Q: The target is a PEGA domain-containing protein from unclassified Candidatus Rokubacteria, possibly just one domain of it: MAGYLRVVLRDAAGLDVPGGRILLDGDDHGATPDTIEATLGDHRLAVTCLDRTVEPESRHVYVVACRPENAPVKRFTAA

The starting binder is a nanobody, numbered sequentially rather than by an antibody scheme: EVQLVESGGGVVQPGGSLRLSCVASRITISISVMAWYRQTPGNQRDWLATIMPRGTTYYADSVKGRFTVSRDNAKNTVYLQMNSLRPEDTALYYCRDIDRDYWGQGTLVTVSS

Predicted complex (target, then binder):
Amino acid sequence: MAGYLRVVLRDAAGLDVPGGRILLDGDDHGATPDTIEATLGDHRLAVTCLDRTVEPESRHVYVVACRPENAPVKRFTAA
Amino acid sequence: EVQLVESGGGVVQPGGSLRLSCVASRITISISVMAWYRQTPGNQRDWLATIMPRGTTYYADSVKGRFTVSRDNAKNTVYLQMNSLRPEDTALYYCRDIDRDYWGQGTLVTVSS
Repeated sequence: MAGYLRVVLRDAAGLDVPGGRILLDGDDHGATPDTIEATLGDHRLAVTCLDRTVEPESRHVYVVACRPENAPVKRFTAA
Repeated sequence: EVQLVESGGGVVQPGGSLRLSCVASRITISISVMAWYRQTPGNQRDWLATIMPRGTTYYADSVKGRFTVSRDNAKNTVYLQMNSLRPEDTALYYCRDIDRDYWGQGTLVTVSS
């Protein structure tokens, strides 16, 4: 059974920011917002965005099996 | 016309080392997420290494401990130091600016006796 993460990038006002890229363990997994598949266990999750500072720089996540619609949401903030 | 230009590829014996360079023009890469990939014929590009603007690095398991990515902001250049090279490292190596989705043309590395 696979694990999933829902990854989102918002500004300080809570609005979606276009142009975010999802990095899972440094590998590009596409644009925010998205639900991505991840292997079970420990991962390092980051979001990058051209010309923006994204906080936190990365998150440690422990992935457990779930359905994609139940993926935990991991929020990043663009400054 | 942004360009990423890789160089430093060549023929090397197993166990040898090479340093690849990726020089950027018309963009400043100090604030970009930069990455290295490689490709063999008939296969997708494989991710190898990423360097974040703040200097954090990530590596694919297949190259961890053998390859090191680094950046020299004064030269607008990203490097890939490749040590303990194996025949299976033979590939075309690409530099990428992940934030802009720009790719270089590649530099060929051949590891053979």

How does it sit?

A: Every structure and effect described here is computed, not measured. The nanobody's framework W47 and CDR2 residues T50 and Y58 gather around the target's G26 loop. Also in CDR2, M52 touches target L23, and R54 pairs with target E55 and E57. V33 in CDR1 rests on target T48. From CDR3, R96 pairs with target D28, while I98, D99 and R100 lie across target R21, L23, T48 and L50.

Q: Is my colleague right that R100→W binds more poorly than its parent, the best design so far?

A: Yes, predicted binding is far weaker. The parent's R100 lies against target L50, and the mutant has no reliable placement. Tryptophan could suit a leucine, but it may be too bulky here, and it gives up a positive charge near target D51.

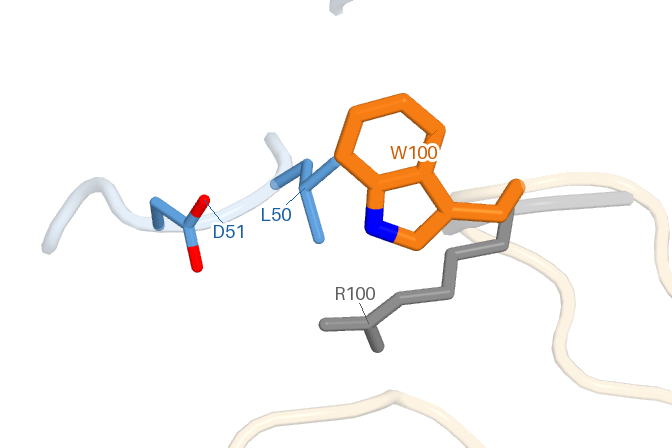
R100→W overlaid on the parent's pose near target L50 and D51, with the old side chain gray, the new one orange and target residues blue. In every panel, a dashed line is a polar contact in that particular model; the text counts only contacts that most of the models share.

Q: Does Y58→I leave affinity intact?

A: No, predicted affinity drops sharply, and the binder's position becomes uncertain. The Y58 ring covers target D25, G26 and R44. A shorter, branched isoleucine probably cannot replace that flat face.

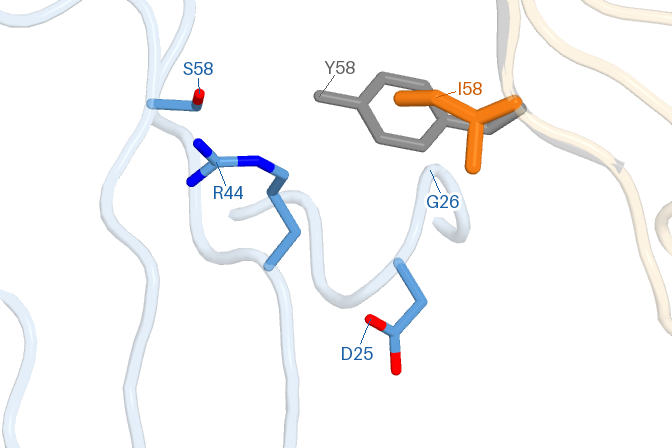
Y58→I overlaid on the parent's pose near target D25, G26 and R44.

Q: Does I98→G/D99→E make the binder less effective?

A: Yes, far less in the prediction, with no dependable pose. I98 packs against target R21 and L23, while D99 hydrogen-bonds to target T48 and touches L50. Glycine removes a packing side chain and glutamate pushes the acid farther out; either could be responsible.

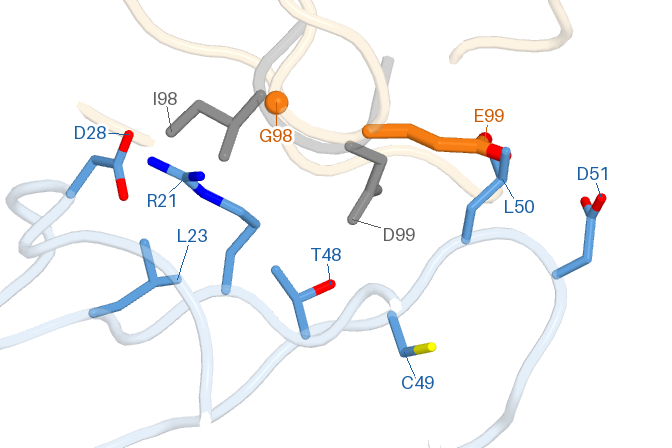
I98→G/D99→E overlaid on the parent's pose near target R21, L23, T48 and L50.

Q: How does R54→Q affect recognition of the target?

A: Predicted recognition suffers badly, and no clear binding arrangement emerges. R54 forms salt bridges with target E55 and E57. Neutral glutamine can offer hydrogen bonds but no counter-charge, which may explain the loss.

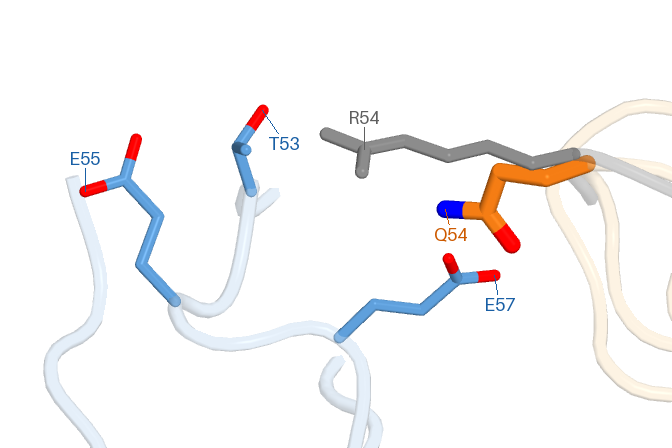
R54→Q beside target T53, E55 and E57.

Q: My colleague expects T56→N/R96→S to bind more poorly. Do you agree?

A: Yes, modelled binding is much weaker and the pose uncertain. In CDR2, T56 only grazes target E57. R96 bridges to target D28, though it also sits near the like-charged R21. Losing that bridge is a plausible cause, but the asparagine may contribute.

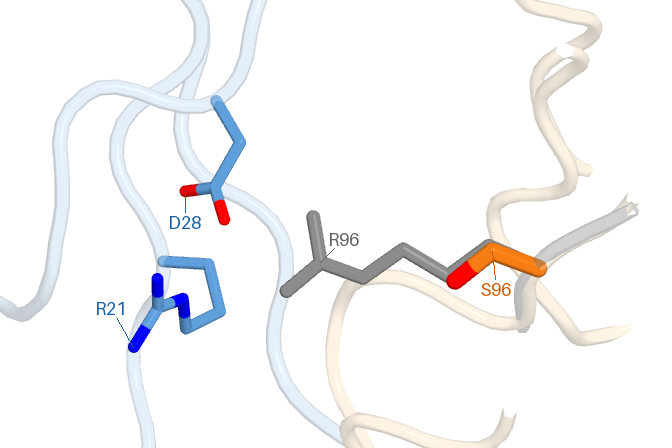
R96→S overlaid on the parent's pose near target R21 and D28.

Q: Is affinity preserved with T50→Q/T56→Y?

A: No, computed affinity falls steeply, with no convincing placement. T50 nestles against target G26 and hydrogen-bonds to its backbone, while T56 hardly reaches the target. Both replacements are larger, so either might crowd the interface.

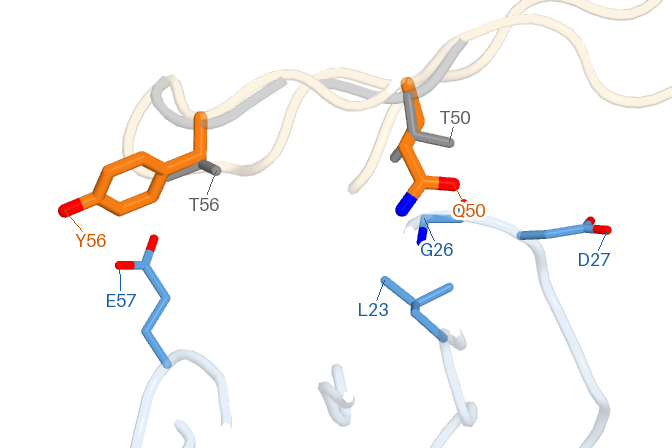
T50→Q/T56→Y overlaid on the parent's pose near target L23, G26, D27 and E57.

Q: Does R54→K render the binder less effective?

A: Yes, it is predicted to be far less effective, and its position is unresolved. Lysine keeps the charge, so charge alone seems insufficient in this parent. Arginine's longer reach and broad, flat tip may be what let it engage both target E55 and E57.

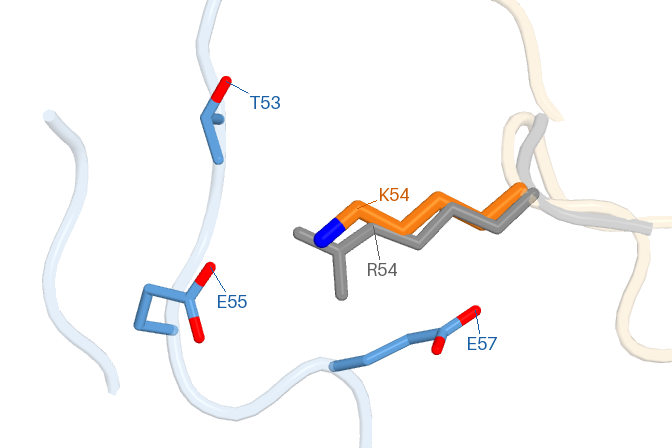
R54→K beside target T53, E55 and E57.

Q: Can you help me understand what V33→N does to recognition?

A: Recognition is expected to suffer greatly, and the mutant finds no trustworthy pose. V33 makes a compact contact with target T48. A polar amide there would probably shed water without gaining good hydrogen-bond partners.

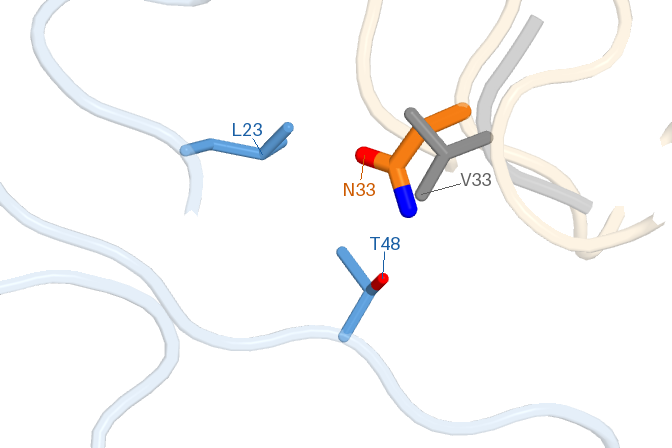
V33→N beside target L23 and T48.

Q: Is it true, as my colleague thinks, that I98→E/R100→M binds more poorly?

A: Yes, far more poorly by prediction, with no settled pose. I98 lies on target R21 and L23, and R100 on target L50. Glutamate might pair with R21 but is a poor neighbor for L23, and methionine removes the charge near target D51. Their effects cannot be separated.

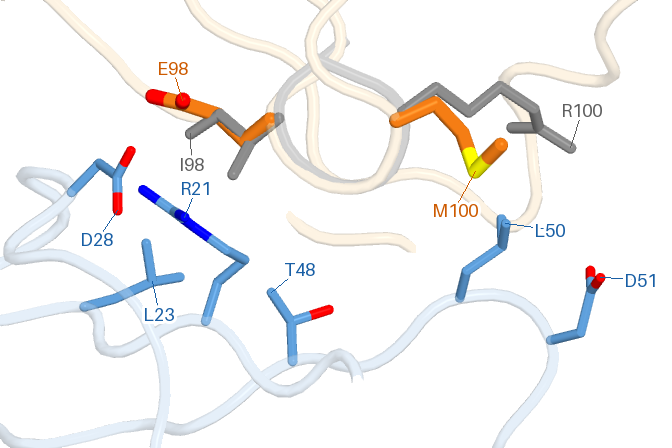
I98→E/R100→M overlaid on the parent's pose near target R21, L23, L50 and D51.

Q: Does Y58→F/D99→L leave affinity intact?

A: Predicted affinity actually increases, and this mutant becomes the parent. F58 covers target D25, G26 and R44 as tyrosine does, so the hydroxyl looks dispensable. L99 gives up the hydrogen bond to target T48 but packs against R21, T48, C49 and L50. That broader contact may explain the gain, though neither change is tested alone.

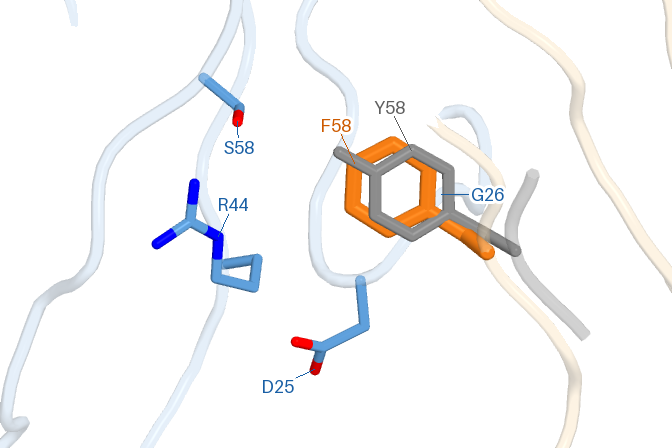
Y58→F beside target D25, G26, R44 and S58.

Q: Does R54→F/R96→K make the binder less effective?

A: Yes, modelled binding is weaker, so the parent stays. F54 still lies against target E57 and keeps a hydrogen bond to it through its own backbone, but the salt bridge to E55 goes. K96 only brushes target D28, where R96 forms a bridge. Either lost pairing could matter, although the complex holds together without them.

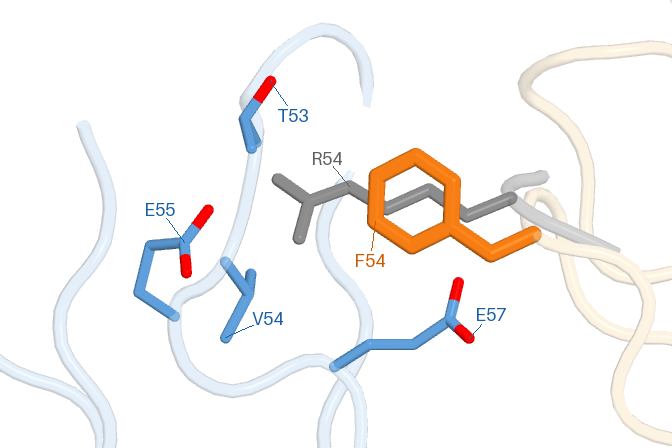
R54→F beside target T53, V54, E55 and E57.

Q: What does R54→P/L99→D do to recognition?

A: Predicted recognition deteriorates severely, leaving no credible pose. Proline cannot bridge to target E55 and has no backbone NH to donate. Aspartate puts a charge back where L99 packs against target R21, T48, C49 and L50. Both could hurt.

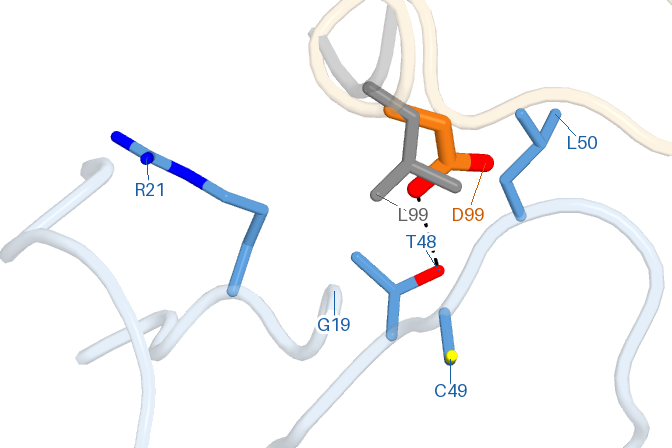
L99→D beside target R21, T48, C49 and L50.

Q: My colleague suspects T50→M/M52→N binds more poorly. What is your view?

A: The prediction agrees: binding is far weaker and the placement doubtful. Methionine lacks the hydroxyl that T50 offers to the backbone of target G26. Asparagine is shorter and more polar than M52, which in this parent rests on target L23 and E57. Neither change can be singled out.

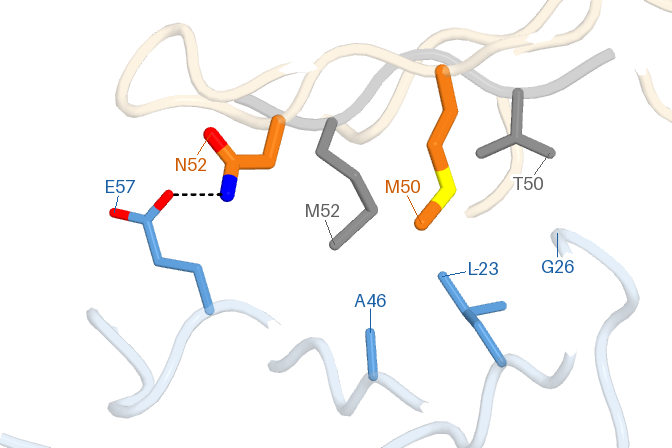
T50→M/M52→N beside target L23, G26, A46 and E57.

Q: Does affinity survive M52→L/T56→E?

A: Yes, computed affinity even rises, making this the new parent. L52 stays against target E57 but loses L23. At position 56, a hydrogen bond to target E57 gives way to a salt bridge with R44 and a hydrogen bond to S58. Glutamate's reach and charge plausibly supply the gain, though leucine's share is unknown.

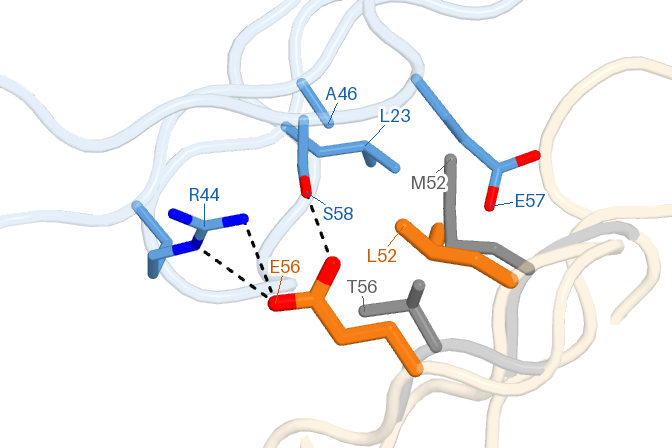
M52→L/T56→E beside target L23, R44, E57 and S58.

Q: Is the binder less effective with L52→H/L99→N?

A: Yes, much less, according to the prediction. H52 leaves target E57 and only skims L23 and A46. N99 hydrogen-bonds to target T48 and touches L50, but loses R21 and C49. The binder's R54 also loses its backbone hydrogen bond to target E57. A new polar bond apparently cannot make up for losses in both loops.

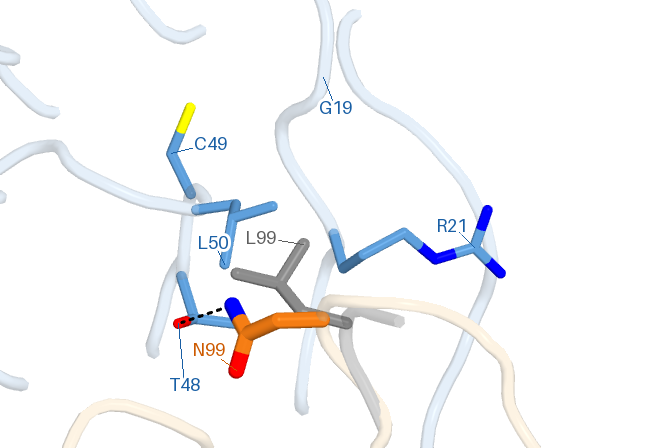
L99→N beside target R21, T48, C49 and L50.

Q: How does L99→P affect recognition?

A: Predicted recognition improves greatly, and the mutant becomes the parent. P99 touches only target T48 and C49, giving up R21 and L50. Elsewhere, though, the binder's I31 gains contact with target D51, V33 with L23, and I98 with R21. The compact, rigid ring may shape CDR3 so that its neighbors and CDR1 settle closer.

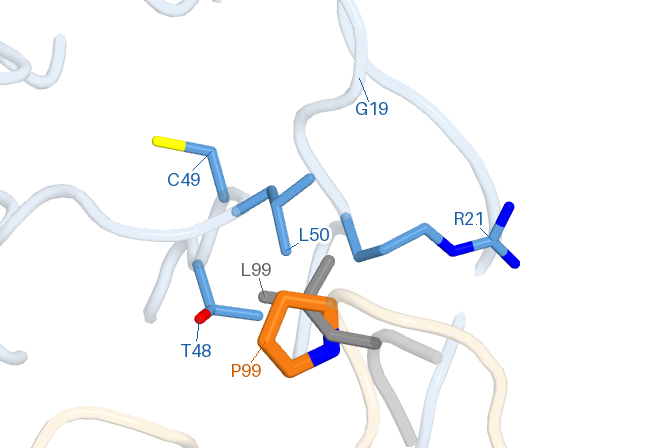
L99→P beside target R21, T48, C49 and L50.

Q: Is my colleague right that F58→Y/P99→D binds more poorly?

A: Yes, binding is predicted to be far weaker. Y58 touches the same target residues as F58, while D99 hydrogen-bonds to target T48 and trades C49 for L50. The binder loses I31's contact with target D51, P53's with E57 and R100's salt bridge to D51, and its E56 now sits near the like-charged target E57. Losing proline seems the likelier cause, though the tyrosine is not cleared.

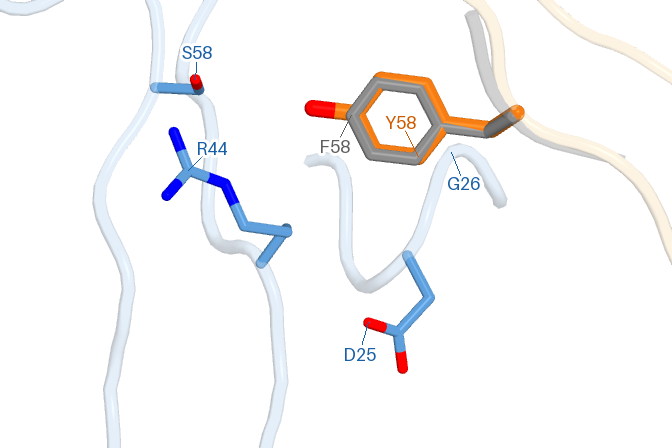
F58→Y beside target D25, G26, R44 and S58.

Q: Does L52→R leave affinity intact?

A: No, expected affinity drops sharply, so the parent stays. The binder's R52 keeps the packing against target E57 and adds a hydrogen bond to its backbone. However, I31 loses target D51, P53 loses E57, and R54 loses its bridge to E55. The long side chain seems to unseat its neighbors.

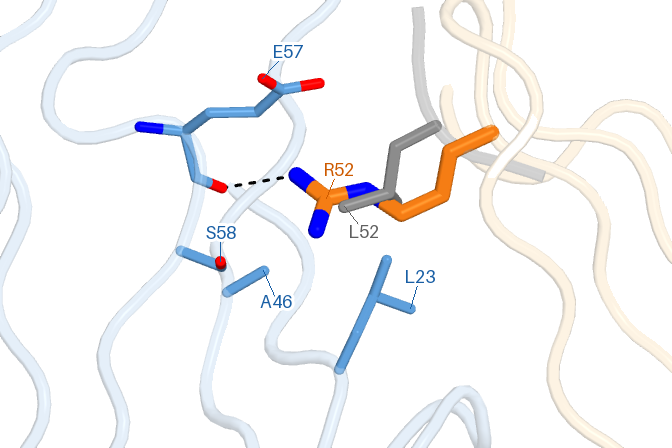
L52→R beside target L23, A46, E57 and S58.

Q: Which design comes out best overall?

A: The one carrying M52→L/T56→E/Y58→F/D99→P, which has a confidently modelled interface and is predicted to bind far better than the start: EVQLVESGGGVVQPGGSLRLSCVASRITISISVMAWYRQTPGNQRDWLATILPRGETFYADSVKGRFTVSRDNAKNTVYLQMNSLRPEDTALYYCRDIPRDYWGQGTLVTVSS

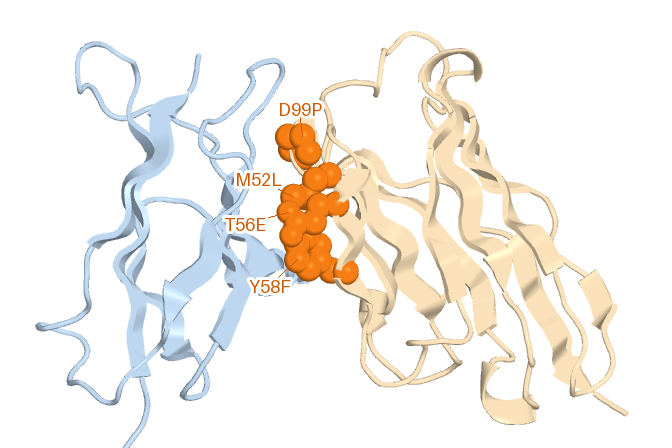
The whole final complex, with the target pale blue, the binder pale orange and the side chains that differ from the start as orange spheres.

Q: What does this target want from a binder?

A: The predictions favor close nonpolar packing bordered by well-placed charges. Against target R21, L23, T48 and C49, they favor the binder's V33, I98 and especially P99, with I31 resting on the target's D51–T53 loop. Around target G26, they favor W47, a small hydrogen-bonding T50 and an aromatic ring at 58. Against target E57, they favor a moderate nonpolar residue at 52, such as leucine, alongside P53.

The preferred charge pairs join binder R54 to target E55 and E57, binder E56 to target R44, binder R96 to target D28, and binder R100 to target D51. The support for positions 50, 56, 96 and 98 comes only from combined changes, and I31, W47 and P53 are never varied.

The single changes argue against asparagine at 33, arginine at 52, lysine or glutamine at 54, isoleucine at 58 and tryptophan at 100. Combined changes also cast doubt on polar residues at 99. An extra hydrogen bond appears to be worth little if it disturbs the fit of neighboring residues.